The target is an AMP-dependent synthetase/ligase domain-containing protein, and the chain shown may be just one domain of it.

Target sequence: MAALGSAATQGRLHRGDVYMPITPMFHVHAWGLPYVATLLGIKQVYPGRYLPANLLALIAREKVTFSHCVPTILHMLLEHPAAADTDLAHWKVIIGGAALPRALAQRALARGIDISMPRP

The binder is a nanobody of 122 residues, starting from this sequence: QVQLQESGGGLVQPGGSLRLSCSASGSISGMDILGWYRQALGKQRELVANILSSGDISYIDSVKGRFTISRDNAKNMVYLQMNSLKPEDTAVYFCNAIELTGDDYVRIPNYWGQGTQVTVSS

Predicted structure:
């Protein structure tokens, strides 16, 4: 259980982080993350709908620091007008599911977002 | 494996100016993002300004109109001109460079300098 959670987060999810998955819950559950995060006392934020305005509001209000996300959602978040007024510089994101376009990676990094891709 | 070294920090009165320089040990023309961060005592490091390889420049709201980031690719230098300095600008300032190598982004080279102290006090 813990080894699967560590691999899915690349060892980057710690006490004091606030975890919000932006990926289908069957992946999160298969990684054991709800159980590992609960055992470690890590705050978990589960969004209802993956709408950009809702996600940005949750990041700001709940002070989210760690997420799994796909490139399409990251793009939609950064294109949304509310992104300009949201502090994203403390947000760690593992981008999976598809190749991350260079321009999108550059935009995320320019906002101070700590991005990475999972290891093959 | 680029090493960054900041200089130009010091003590200045409110309203004064300083120009920070960042010297790179290698070419900066291939860097995708060049930037300045700052860290005040007891606080988290915060973004101040960056310049993208496209030429796009951004600043946080608190420094807009007062700070100017620039680069000199021929000399491998990044600069931060700081005007109208305020006590809240007191911090250690760090130069940062990010290189997007390859196309899988498992590792993204992220280079930091050791920092230069800027102190603004009356």
């Amino acid at each position: 259980m813990a080894a699967l959670g560590s691999a899915a987060t690349q060892g980057r999810l710690h006490r004091g982080d606030v975890y919000m998955p932006i990926t289908p819950m069957f992946h999160v559950h298969a990684w054991g993350l709800p159980y590992v995060a609960t055992l470690l006392g890590i705050k978990q934020v589960y969004p209802g709908r993956y709408l950009p305005a809702n996600l940005l509001a949750l990041i700001a209000r709940e002070k989210v620091t760690f997420s799994h996300c796909v490139p399409t959602i990251l793009h939609m978040l950064l294109e949304h007008p509310a992104a300009a007024d949201t502090d994203l510089a403390h947000w760690k994101v593992i981008i999976g599911g598809a190749a991350l376009p260079r321009a999108l990676a550059q935009r995320a990094l320019a906002r101070g977002i700590d991005i990475s891709m999972p290891r093959p | 494996q680029v090493q960054l070294q900041e200089s130009g920090g010091g003590l200045v009165q409110p309203g004064g100016s300083l120009r920070l320089s960042c010297s790179a040990s290698g070419s900066i023309s291939g860097m995708d993002i060049l930037g300045w961060y700052r860290q005040a005592l007891g606080k988290q490091r915060e973004l101040v300004a960056n310049i993208l390889s496209s030429g796009d420049i951004s600043y946080i709201d608190s420094v807009k109109g007062r700070f100017t980031i620039s680069r000199d690719n021929a000399k491998n230098m990044v600069y931060l001109q700081m005007n109208s300095l305020k006590p809240e600008d007191t911090a250690v300032y760090f130069c940062n460079a990010i290189e997007l190598t390859g196309d899988d982004y498992v590792r993204i080279p992220n280079y930091w300098g050791q920092g230069t102290q800027v102190t603004v006090s009356s």

The site centres on a target helix bearing Arg102, Ala105, Gln106, Leu109 and Ala110, together with the preceding loop (Ala99 to Pro101) and Ile115 on a nearby strand. Numbering runs sequentially along each chain and follows no antibody scheme. All structures and binding effects here are computed predictions, not laboratory measurements.

Trial 1 makes the substitution Tyr105Trp in the binder's CDR3 loop. The starting design, our initial baseline, cannot be placed reliably on the target, so the tyrosine's contacts are unknown. The variant is expected to be a weaker binder. Its placement is also uncertain, leaving no structural explanation.

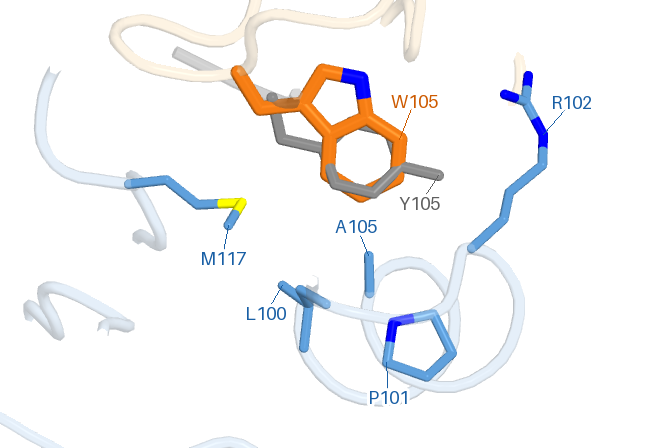
Tyr105Trp, with the old side chain in gray, the new one in orange, and target residues including Leu100, Arg102 and Met117 in blue. The close-ups each come from a single predicted structure, whose polar contacts are dashed; the text follows the consensus of the predictions, so the two can differ.

Trial 2 combines Tyr105Gly and Val106Thr in CDR3, again without known starting contacts. A weaker binder is expected. The complex remains unresolved, and neither substitution can be blamed individually.

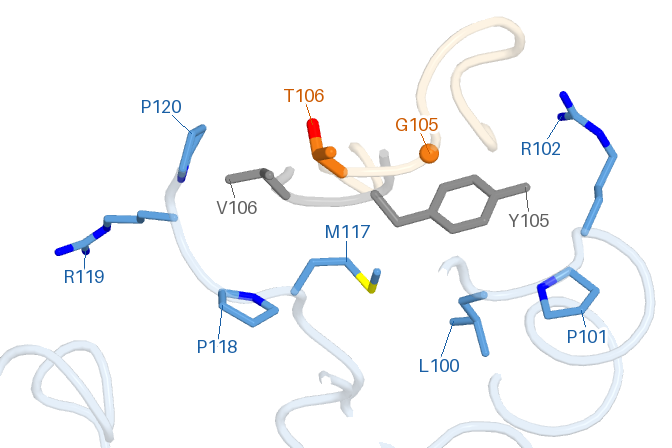
Tyr105Gly and Val106Thr with target residues Leu100 to Arg102 and Met117 to Pro120.

Trial 3 pairs Tyr105Arg with Ile108Met in the same loop. This design too is expected to bind more weakly than the baseline, with no dependable geometry to say why.

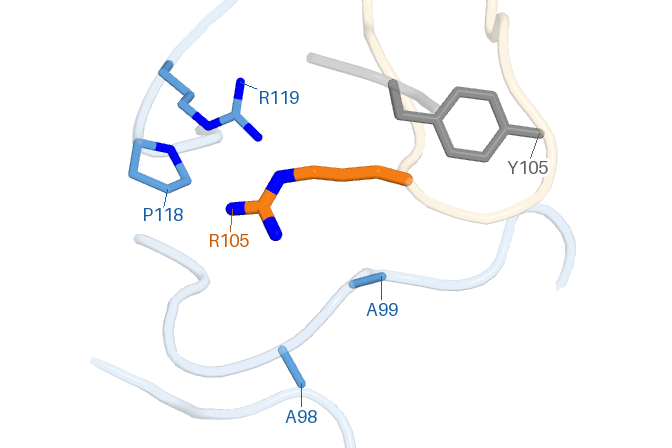
Tyr105Arg, with the old binder laid onto the new pose, near target Ala98, Ala99, Pro118 and Arg119.

Trial 4 introduces Pro109Tyr, replacing a CDR3 proline whose contacts are likewise unknown. The result is expected to be a stronger binder and becomes the baseline. The nanobody can now be placed, yet its Tyr109 makes no consistent contact with the target. The benefit may be indirect: proline restricts the backbone, and replacing it could let the loop adopt a better-fitting shape.

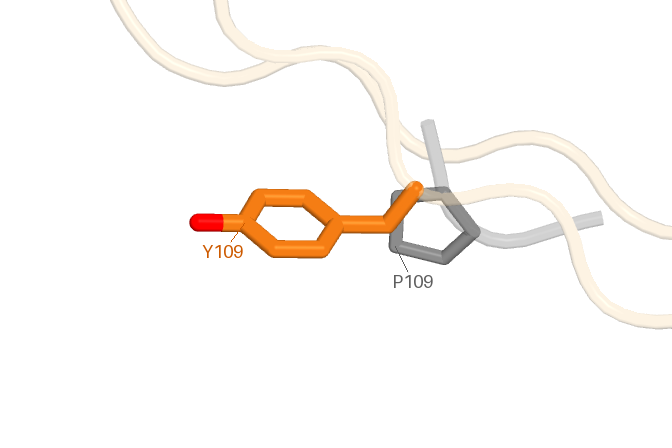
Pro109Tyr, with no target residue near enough to draw.

Trial 5 tests Leu100Val in CDR3. The binder's leucine lies against target Arg102, Ala105, Gln106 and Leu109, and its backbone hydrogen-bonds to that arginine. Binding is expected to weaken, so leucine stays. Valine keeps the hydrogen bond but loses the packing, probably because it is too short to reach across the helix.

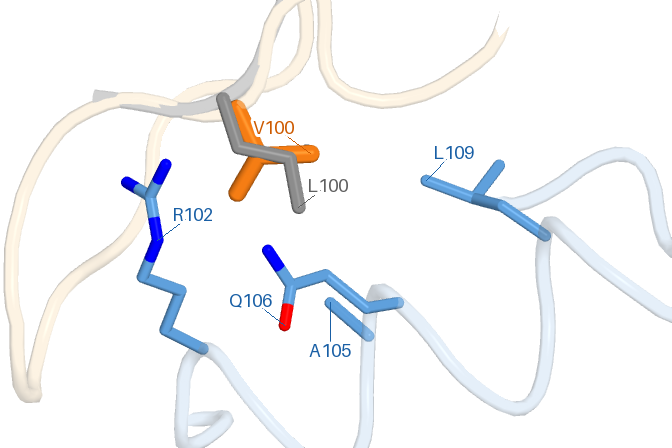
Leu100Val beside target Arg102, Ala105, Gln106 and Leu109.

Trial 6 changes the same leucine through Leu100Ser and adds Ile33Glu in CDR1, where the isoleucine rests on target Leu109 and Ala110. The pair is expected to give a weaker binder and is dropped. No reliable placement survives. Polar side chains plausibly suit this hydrophobic patch poorly, though their effects cannot be separated.

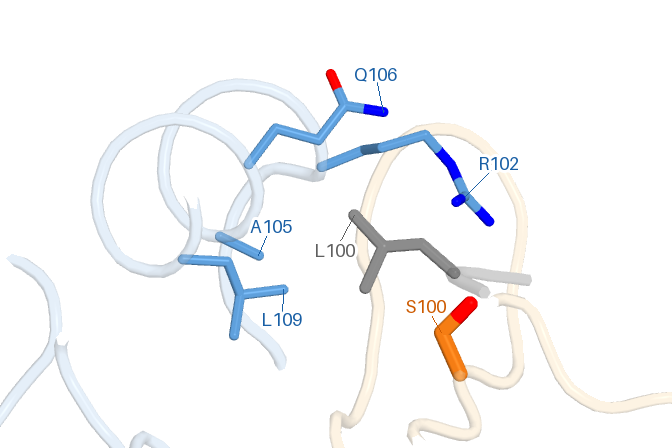
Leu100Ser with target Arg102, Ala105, Gln106 and Leu109.

Trial 7 brings Ile98Glu and Arg107Gln into CDR3. The isoleucine touches target Leu109, while the arginine has no regular partner on the target. This variant is expected to be a far weaker binder, and its position becomes uncertain. Burying a charge against leucine is a likely cost, but losing the arginine may also matter.

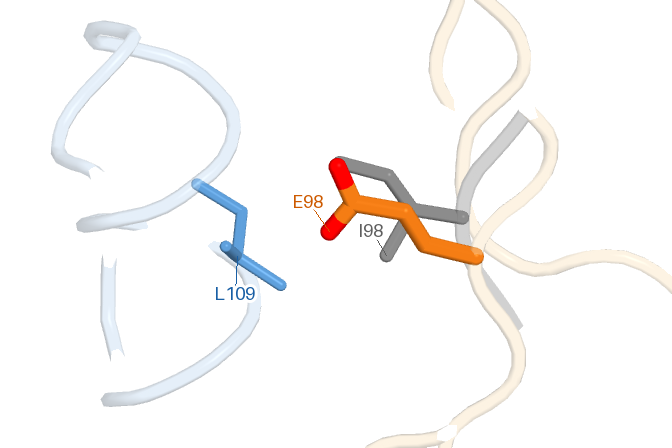
Ile98Glu next to target Leu109.

Trial 8 makes Ile108Val, at a CDR3 residue that contacts target Leu109 and Ile115. The expectation is a weaker binder, and the baseline stands. Valine still meets Ile115 but no longer reaches Leu109, suggesting that even one carbon of hydrophobic reach matters here.

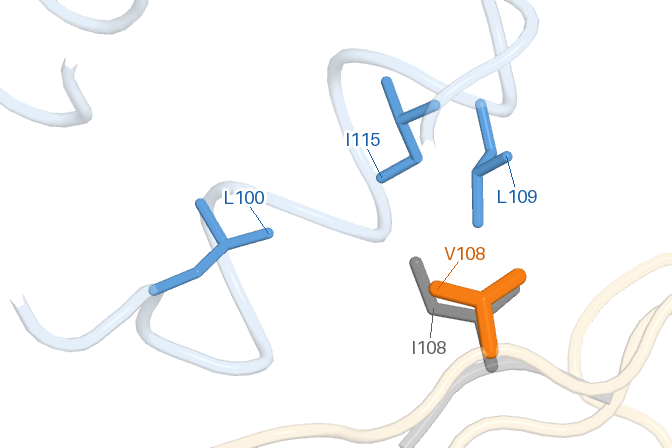
Ile108Val among target Leu100, Leu109 and Ile115.

Trial 9 applies Tyr105Asn to the binder's tyrosine, which in the current baseline leans on target Ala99. The design is expected to be a stronger binder, and the substitution is carried forward. Asparagine keeps that contact and hydrogen-bonds to the backbone of target Leu100, so a compact amide seems well matched to this loop. Elsewhere, binder Ile108 gains packing against target Met117, and binder Gln44 bonds to target Lys92. Hydrogen bonds from binder Asn50 to target Ala110 and from binder Asp104 to target Leu100 are lost.

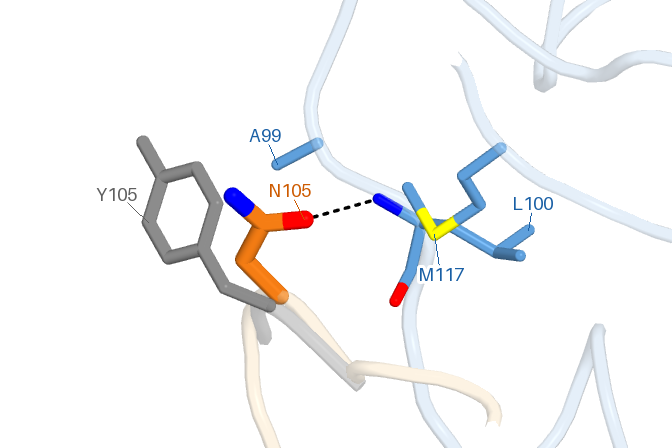
Tyr105Asn with target Ala99, Leu100 and Met117.

Trial 10 tries Asp104Tyr in CDR3, where the aspartate only grazes target Ala99, Leu100 and Pro101. Expected binding is essentially unchanged, and the baseline is retained. Tyrosine settles against Ala99, but the bond between binder Gln44 and target Lys92 disappears, perhaps offsetting the gain.

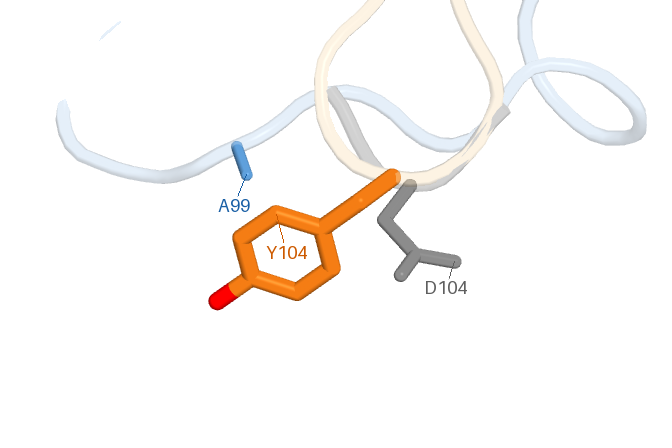
Asp104Tyr beside target Ala99.

Trial 11 makes Asp103Glu, at a CDR3 residue whose backbone hydrogen-bonds to the backbone of target Arg102. The variant is expected to be a comparable binder and is not adopted. Glutamate preserves the bond and adds packing against the arginine, but the extra length apparently brings little.

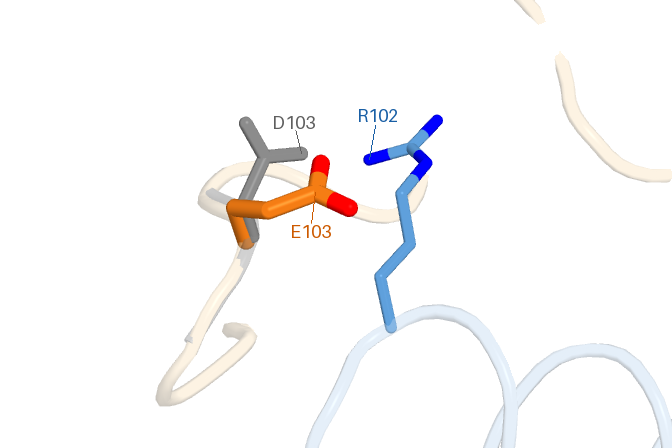
Asp103Glu beside target Arg102.

Trial 12 combines Ser58Asn in CDR2 with Asp104Tyr. The serine has no persistent target contact, and the aspartate skims the target's Ala99 loop. Together they are expected to make a stronger binder, and both enter the baseline. Binder Tyr104 rests on target Ala99, while binder Asn58 brushes target Ala110. Binder Asn50 regains its bond to that alanine's backbone and binder Glu46 meets target His90, although binder Leu100 loses contact with target Ala105. Since Asp104Tyr alone makes little difference, Ser58Asn appears to supply the gain, by itself or in concert with the tyrosine, possibly by adjusting how CDR2 sits.

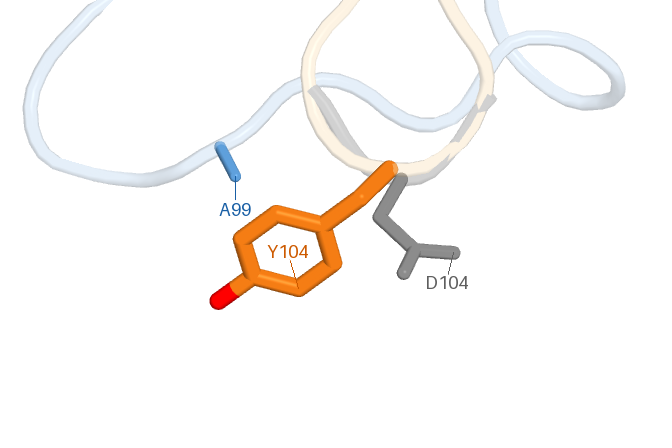
Asp104Tyr in the paired variant, with target Ala99.

Trial 13 turns to Asn50Leu in CDR2, replacing the asparagine that bonds to the backbone of target Ala110. Binding is expected to stay about level, so asparagine remains. Leucine makes only glancing contact with target Leu109, Ala110 and Gly112, but binder Asn58 takes over the hydrogen bond, which may compensate. Binder Leu100 also recovers target Ala105, while binder Glu46 leaves target His90.

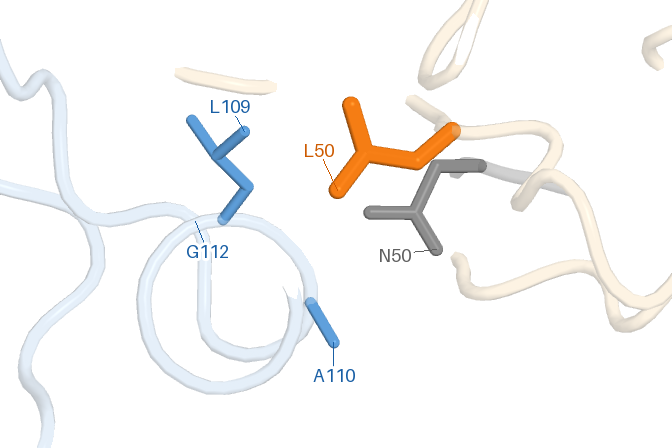
Asn50Leu near target Leu109, Ala110 and Gly112.

Trial 14 places Gly102Tyr in CDR3, where the glycine's backbone hydrogen-bonds to target Arg102. A far weaker binder is expected, and the variant is set aside. The tyrosine nonetheless lies against target Leu100, Pro101 and Arg102 and bonds to their backbone. Other contacts shift, with target Gln106 trading binder Leu100 for binder Ile33. The contacts do not readily explain so large a loss, though accommodating the bulky ring may strain the loop.

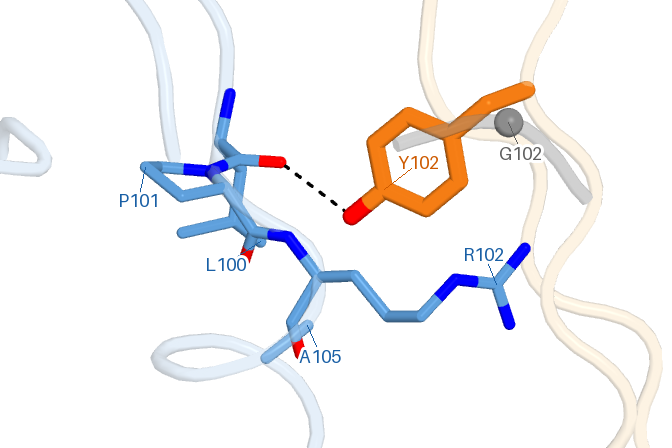
Gly102Tyr with target Leu100, Pro101, Arg102 and Ala105.

Trial 15 replaces that same glycine through Gly102Asp. This design is expected to be a stronger binder and becomes the baseline. The aspartate itself scarcely reaches target Arg102, but neighbouring binder Asp103 now forms a salt bridge with it. Binder Val106 gains packing against target Ala105, and binder Ser53 replaces Asp32 as the hydrogen-bond partner of target Gln106. Binder Leu100 gives up its backbone bond to the arginine. Added negative charge near a positive side chain, along with a small rearrangement, is a plausible explanation.

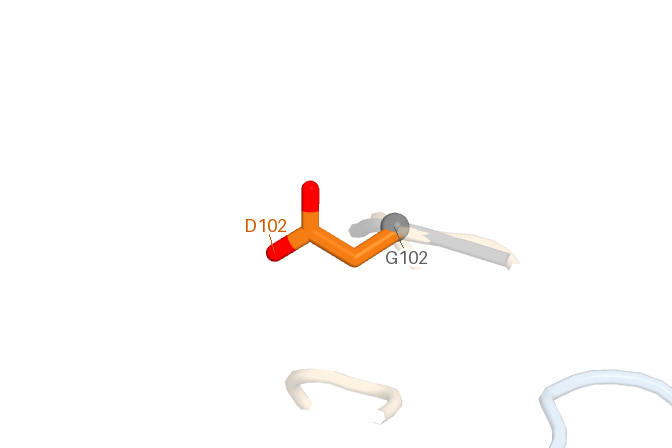
Gly102Asp, with no target residue within drawing distance.

The best design overall carries Ser58Asn, Gly102Asp, Asp104Tyr, Tyr105Asn and Pro109Tyr. It is expected to be a far stronger binder than the starting nanobody, although confidence in its modelled interface is only moderate.

Final sequence: QVQLQESGGGLVQPGGSLRLSCSASGSISGMDILGWYRQALGKQRELVANILSSGDINYIDSVKGRFTISRDNAKNMVYLQMNSLKPEDTAVYFCNAIELTDDYNVRIYNYWGQGTQVTVSS

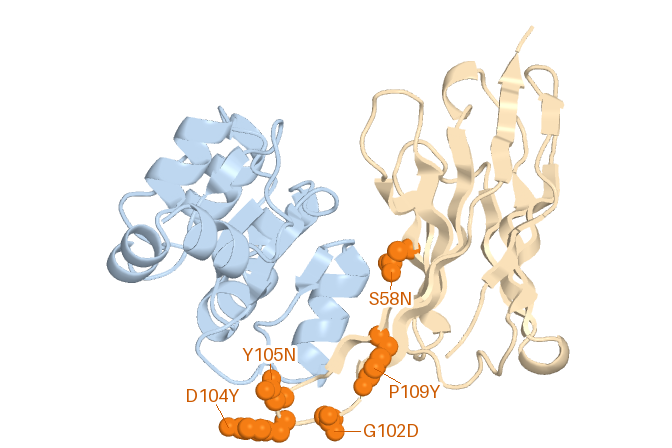
The whole final complex, with the target in pale blue, the binder in pale orange and the substituted side chains as orange spheres.

For this target, the predictions favor hydrophobic side chains long enough to cover its Leu109, supplied by binder Ile33, Ile98, Leu100 and Ile108. Around target Arg102 they favor acidic residues, with binder Asp32 and Asp103 forming salt bridges and Asp102 nearby. The backbone of target Leu100 is best met by a small amide at binder position 105 and by the backbone of binder Val106. In CDR2, polar Asn50 and Ser53 bond to the target helix, and Asn58 is favored in the company of Tyr104. At binder position 109, tyrosine is preferred to proline despite making no lasting contact. The predictions argue against shortening binder Leu100 or Ile108, against a bulky ring at binder position 102 and, more tentatively because those substitutions come in pairs, against putting charge into the hydrophobic cluster.